A binder for this face of RimM, a bacterial protein that helps the small ribosomal subunit mature, must solve two chemical problems at once. Much of the surface is greasy, built from aliphatic and aromatic side chains on neighboring strands, and it rewards close nonpolar packing. Around that patch lie charged and polar groups, which ask for partners of opposite charge or for hydrogen bonds. The target here is the ribosome maturation factor RimM from Bacteroidales, and the binder is a 75-residue minibinder. Every structure and every verdict below was computed by a model; nothing was tested at the bench.

Target sequence: MILKSSVFPIGQVNKPHGVNGEMSFSFTSDIFDREAVPYFVFEIQGILVPFFLEEYRFKGSTTGLLKLEGVTTEEQARGFYGLTIYLPKKFLEKVETAEIELDYFAGFSLVDAEKGLLGVISEVDQTTENVLFVIPTKDDELLIPAGEEYIEDIDHEKKIIYVRLPEGLLDL

Starting binder sequence: RYVRRLPEFTEEEKEEHPEYFEGLEKFLEVQREAAEKGESFAEELRKLSPEELRKLYEGFIEAADIRYERLRRRR

Predicted complex (target, then binder):
């Protein structure tokens, strides 16, 4: 049995697509793809029921097509329309630093193991292939890579991120 | 953007974990039979005893963890 407290929502099924059980879905997080999550969970008639993913593909940044194992007809697919898609929370823990809304870290202090307090994050820059913490300085701004390999700890209560940056990174 | 077709379980995996795959196979059998009869899969699961339901769900979840670990290693 799967408990409602052990899952979190990531999207919903929108409508059927074709006659072979494929369905359109939308999602608020792509964690299922990044973590190669093998199944989705649905609340059906008051219980949580898991289904293996057979195949999916993206159609847009937040939409896609989904095929579930054992769902092979349009009639079966109709049973899913409008249902919320859940994932087990255990998959959330593996991407906590990467899948949290990046605005969340605005206002956190960034502390380096060797150089100490670097400042307060004003925003998180996602315009490049590398995610960067932006820290304003008196005359400019400091751009710190937000890679998981640099993050040693996050204190969510005190709003502090502890990092260990390569020695040459800040000298650029 | 095209993404993924998930792989099937191997016979080696099934042989290494017979208790999990027995539960998974029964879970899938209930699903298939409900579909053939035009009945609700969720309602058919509710007809099972608590012990039977626990075994089927455990089989599904443990087998899913095996598939998950294999998929992670190939990323």
């Amino acid at each position: 049995m799967i408990l409602k407290s052990s899952v979190f929502p990531i999207g919903q099924v929108n409508k059927p697509h074709g006659v072979n059980g494929e369905m359109s879905f939308s999602f608020t997080s792509d964690i299922f793809d990044r973590e190669a999550v093998p199944y989705f969970v649905f609340e059906i008639q008051g219980i949580l029921v898991p289904f293996f993913l057979e195949e999916y593909r993206f159609k847009g940044s937040t939409t896609g097509l989904l095929k579930l194992e054992g769902v092979t007809t349009e009639e079966q697919a109709r049973g899913f329309y409008g249902l919320t898609i859940y994932l087990p929370k255990k998959f959330l823990e593996k991407v906590e630093t990467a899948e949290i809304e990046l605005d969340y870290f605005a206002g956190f202090s960034l502390v380096d193991a060797e150089k100490g307090l670097l400042g307060v994050i004003s925003e998180v820059d996602q315009t490049t292939e590398n995610v960067l913490f932006v820290i304003p300085t008196k005359d400019d701004e400091l751009l710190i890579p937000a890679g998981e390999e640099y993050i040693e700890d996050i204190d969510h209560e005190k709003k502090i991120i502890y990092v260990r940056l390569p020695e040459g990174l800040l000298d650029l | 953007r095209y993404v993924r077709r998930l792989p099937e379980f191997t016979e080696e995996e099934k042989e290494e974990h017979p208790e999990y795959f027995e539960g998974l196979e029964k879970f899938l059998e209930v699903q298939r039979e409900a579909a053939e009869k035009g009945e609700s899969f969720a309602e058919e699961l509710r007809k099972l005893s608590p012990e039977e339901l626990r075994k089927l769900y455990e089989g599904f979840i443990e087998a899913a963890d095996i598939r998950y670990e294999r998929l992670r290693r190939r990323r």

On the target, the greasy patch includes I44, I47, V49, P50, F51 and F52, with P38 and Y39 beside it and M1 and I2 at one side. E35, E55, E69, K90 and K94 supply charge nearby. In the starting model, binder helix 2 placed L24 on F52 and F27 on P50, and helix 3 placed F41 on V49 and F51. Helix 4 contributed Y57, F60, I61 and Y68, while the binder's N-terminal segment ran beside target residues 53 to 57. This starting binder was the first reference.

The first mutant carried F27Q and Y68R, both on the binder, and is predicted to bind much more weakly than the reference. F27 had packed on target P50; Q27 instead made a side-chain hydrogen bond to the backbone of P50. Y68, on helix 4, had hydrogen-bonded to E35 and packed on A36, P38, F91 and K94. R68 gained a salt bridge with E35 but lost its packing on K94. A likely reason is that polar contacts did not repay the loss of two aromatic rings, though the pair cannot be separated. The reference was unchanged.

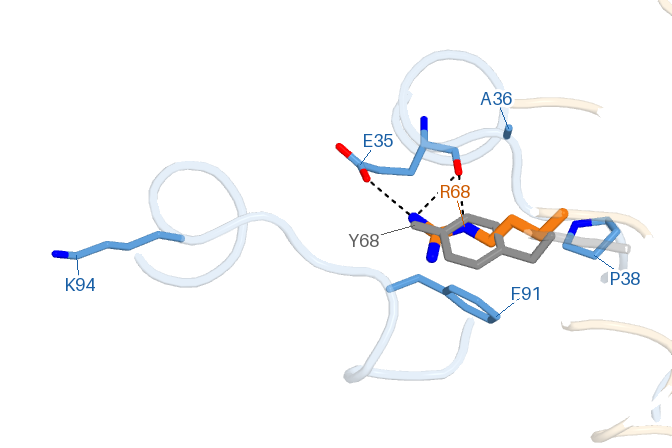
Close-up of Y68R, with the old side chain in gray, the new one in orange, and target residues E35, A36, P38, F91 and K94 in blue. Throughout, dashed lines are the polar contacts of just the one model drawn; the text goes by what most predictions agree on, which may be fewer bonds.

The next mutant combined L6I in the N-terminal loop with L24Y on helix 2, and it ranks worse than the reference. I6 kept its backbone hydrogen bond with E54 and its packing on L53, exchanging P38 for E54 and Y56. Y24 still packed on F52 and added a hydrogen bond to E69. Nothing in these contacts clearly explains the decline, so the starting binder remained the reference.

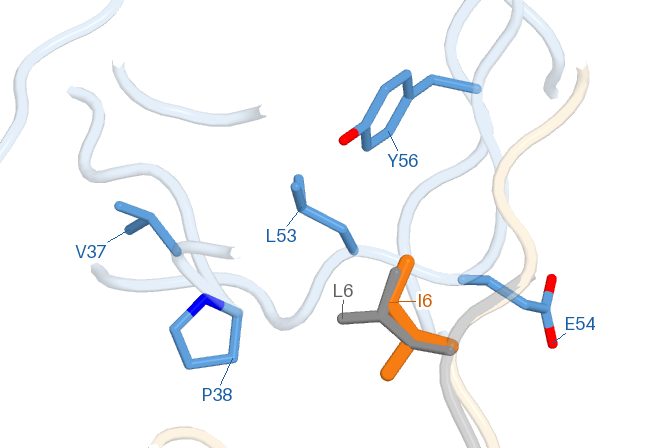
Close-up of L6I, with target residues V37, P38, L53, E54 and Y56.

L6I was then tried with Y20E and F41E, and this mutant too is disfavored by the calculation. Position 20 had no steady target contact before or after. F41 had packed on V49 and F51, whereas E41 kept only F51. A negative charge is probably a poor substitute for an aromatic ring on this nonpolar ground, but the three replacements were not tested apart. None was carried forward.

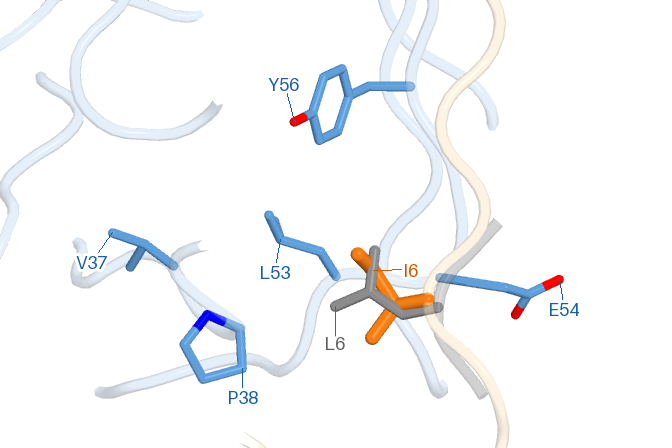
Close-up of L6I in the mutant that also carried Y20E and F41E, with target residues V37, P38, L53, E54 and Y56.

With R1K and F27E, the mutant is expected to bind far worse than the reference. R1 had only grazed R57, and K1 made no steady contact. The larger change was at position 27, where the packing on P50 gave way to slight touches on V49, P50 and F51. Glutamate's charge suits such nonpolar neighbors poorly, which may account for much of the loss. The reference stood.

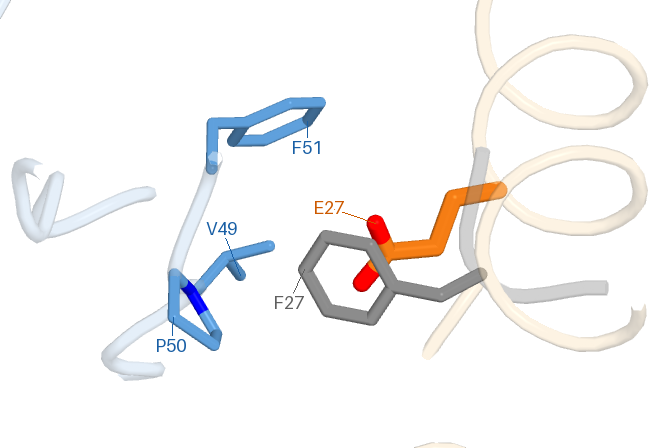
Close-up of F27E, with the old binder laid onto the new pose and target residues V49, P50 and F51 shown.

Two lysines came next, F41K on helix 3 and R67K on helix 4, and the mutant is predicted to bind more weakly. K41 still packed on V49 and F51, so contact alone does not tell the story. K67 kept P38 but lost both the packing on F52 and the salt bridge with E69 that R67 had made. The likeliest cost is a charged group set against the greasy patch at position 41, with the lost contacts at 67 perhaps adding to it. The starting binder was retained.

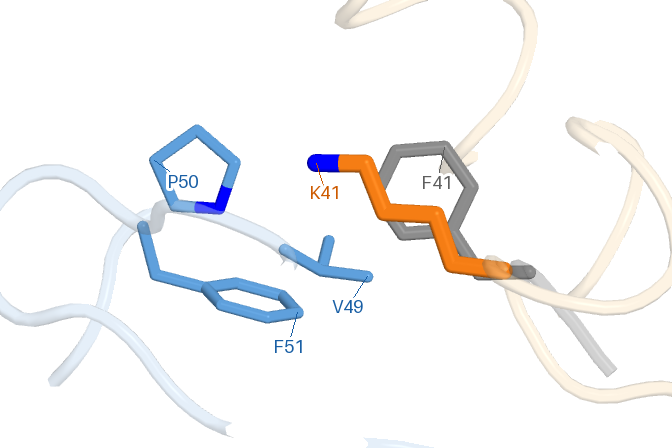
Close-up of F41K, with target residues V49, P50 and F51.

The mutant with L24F, I61V and Y68F, all nonpolar replacements, ranks far worse than the reference. F24 kept its packing on F52. V61, a smaller side chain, lost Y39 and only brushed K90. F68 packed on V37, P38 and F91 but gave up the hydrogen bond to E35 along with A36 and K94. The missing hydroxyl at 68 and the lost bulk at 61 are both plausible causes, and the trial cannot choose between them. The reference did not change.

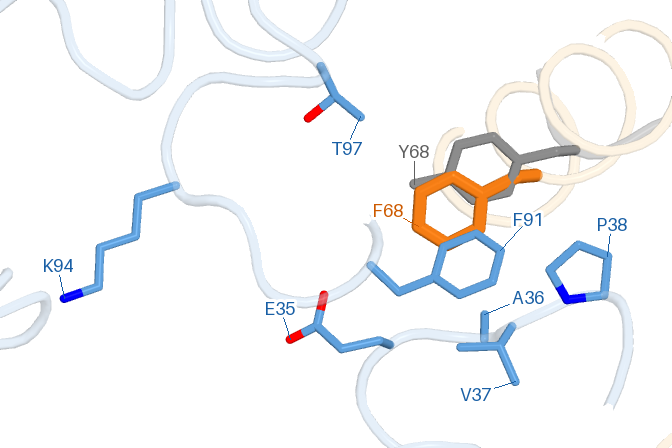
Close-up of Y68F, with target residues E35, A36, V37, P38, F91, K94 and T97.

L6Q, F60L and Y68G were then combined, and the calculation strongly disfavors the result. The model could not place any of the three new side chains reliably at the interface, so there are no new contacts to interpret. In the reference, L6 had packed on P38 and L53, F60 on Y39, P50, F51 and F52, and Y68 on its pocket near E35. Losing that much nonpolar surface at once would be expected to hurt. The reference was kept.

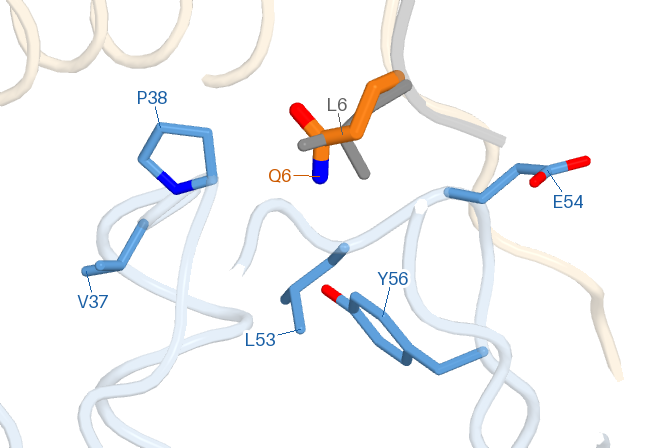
Close-up of L6Q, with target residues V37, P38, L53, E54 and Y56.

The mutant with L6I, D65E and Y68W is predicted to bind better than the reference. I6 kept the backbone hydrogen bond with E54 and packed on L53, E54 and Y56. E65 preserved the salt bridge with K90. W68 packed on P38, F91 and K94, and its side chain hydrogen-bonded to the backbone of E35. Tryptophan offers a larger aromatic surface while keeping a polar group, which may have helped, but the credit belongs to the set. All three replacements were carried forward in the new reference.

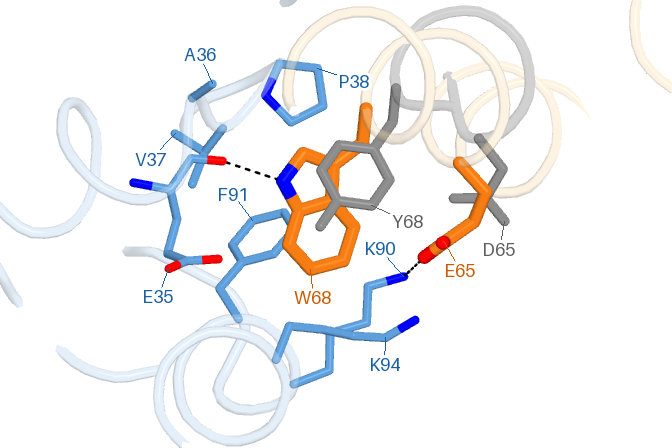
Close-up of Y68W and D65E, with target residues E35, A36, V37, P38, K90, F91 and K94.

On this background, Y2R and A35M gave a mutant that scarcely differs from the new reference in predicted binding. Y2 had hydrogen-bonded to D33 and packed on F58; R2 only grazed Y56, R57 and F58. M35, longer than alanine, reached F51, Q76 and F80. Elsewhere, Q31 lost its hydrogen bond to the backbone of E69 and L45 its packing on V49, so gains and losses may have cancelled. Neither replacement was adopted.

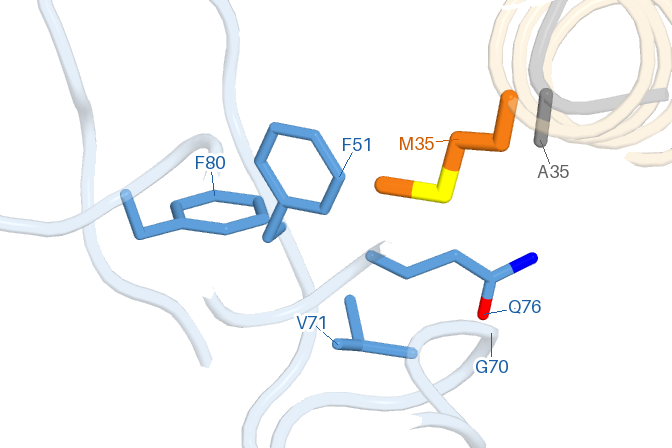
Close-up of A35M, with the old binder laid onto the new pose and target residues F51, G70, V71, Q76 and F80 shown.

Y2R was paired next with L48A, and the prediction was again level with the reference. Position 48 had no steady target contact with either side chain, and R2 made the same slight touches as before. The simplest inference is that neither site contributes much to binding. The reference carried on unaltered.

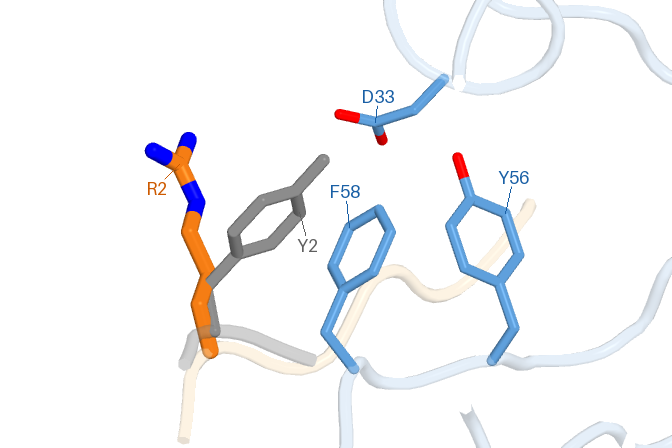
Close-up of Y2R, with target residues D33, Y56 and F58.

When Y2R, L24N and A35M were combined, the mutant was predicted to bind worse. N24 merely touched F52, where L24 had packed. M35 found no steady contact this time, F41 lost F51, and A42 lost I44. Weaker nonpolar packing across helices 2 and 3 fits the result, without singling out one replacement. The reference held.

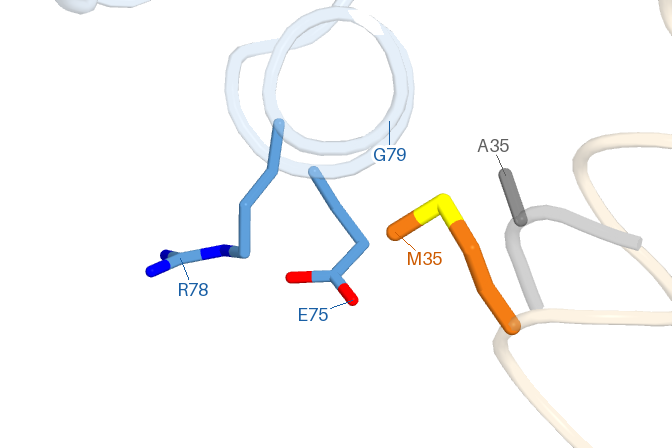
Close-up of A35M in the mutant that also carried Y2R and L24N, with the old binder laid onto the new pose and target residues E75, R78 and G79 shown.

L24N and A35M then appeared with I61L, and this mutant is expected to bind about as well as the reference. N24 again only touched F52, while M35 packed on F51, Q76 and F80. L61 lost the firm packing on Y39 and lightly touched I2 and Y39. The new methionine contacts may have offset the weaker ones. No replacement was kept.

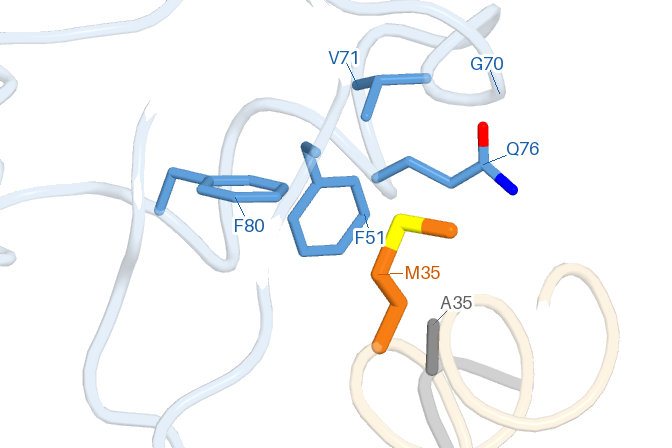
Close-up of A35M in the mutant that also carried L24N and I61L, with the old binder laid onto the new pose and target residues F51, G70, V71, Q76 and F80 shown.

The mutant with R5Q, Y57T and L71M is predicted to bind far more weakly. Q5 still packed on E55 but lost the salt bridge. M71 kept P38 and added A36. Y57 had packed on M1, I2 and P50 and hydrogen-bonded to the backbone of L48, whereas T57 kept only M1. The small threonine probably left much of that surface uncovered, with the lost charge pair at 5 a possible second cost. The reference was not replaced.

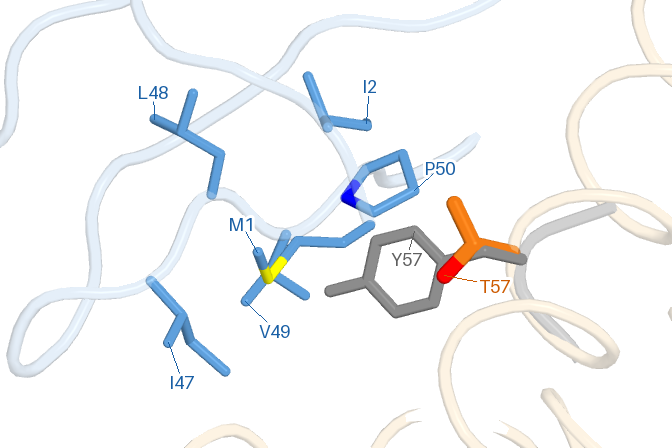
Close-up of Y57T, with target residues M1, I2, I47, L48, V49 and P50.

With V3L, R5I and Y57F, the mutant ranks worse, though the drop is smaller than the one just described. F57 kept its packing on M1, I2 and P50 but not the hydrogen bond to the backbone of L48. I5 lost the salt bridge with E55, and L3 kept R57 but lost E55. Losing polar partners at 57 and 5 is a reasonable explanation, though their shares are unknown. The reference remained.

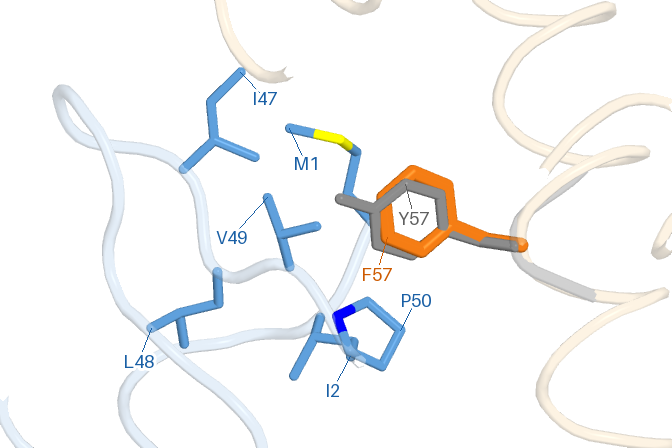
Close-up of Y57F, with target residues M1, I2, I47, L48, V49 and P50.

A64G and R67L, both on helix 4, were combined next, and the calculation favors this mutant over the reference. G64 only touched P38, Y39 and F52, where A64 had packed on Y39 and F52. L67 kept the packing on P38 and F52 that R67 had made. A nonpolar side chain may suit those two neighbors better than a charged one, but the trial does not isolate it from the glycine. Both replacements were carried forward.

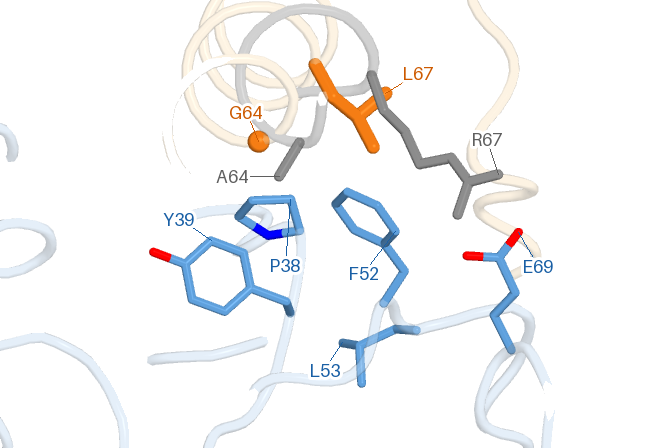
Close-up of R67L and A64G, with target residues P38, Y39, F52, L53 and E69.

This last mutant is the overall best, predicted to bind better than the starting binder. It differs from it by L6I, A64G, D65E, R67L and Y68W.

Best binder sequence: RYVRRIPEFTEEEKEEHPEYFEGLEKFLEVQREAAEKGESFAEELRKLSPEELRKLYEGFIEAGEILWERLRRRR

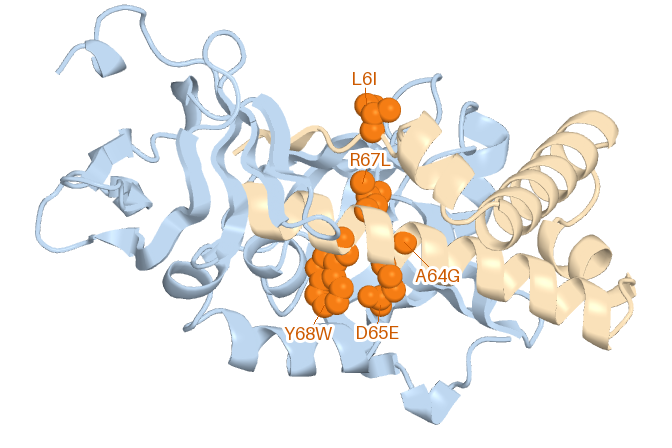
The whole final complex, with the target in pale blue, the binder in pale orange, and the side chains that differ from the start as orange spheres.

What the predictions favor for this target is a broad nonpolar face with a few well-placed polar groups. Binder positions 27 and 41 call for aromatic, uncharged side chains against P50, V49 and F51; every polar or charged replacement there came in a mutant that ranked worse. Position 57 favors tyrosine, which combines bulk with a hydrogen bond to the backbone of L48. Position 68 favors a large aromatic side chain that can also hydrogen-bond at E35: tryptophan was in the improved set, while arginine, phenylalanine and glycine were all in much weaker ones. Leucine at 67 fits beside P38 and F52, and an acid at 65 pairs with K90. R5 is worth keeping for E55, although its two replacements always came with changes at 57.

Other positions allow more freedom or remain unsettled. Isoleucine at 6 appeared in both better and worse mutants, so it is compatible with good predicted binding but not shown to cause it. Y2R was tolerated in two of three mutants, and A35M never brought a gain. The main things to avoid are charge against the V49 to F51 patch, small side chains at 57 and 68, and trading broad nonpolar packing for a single new polar contact.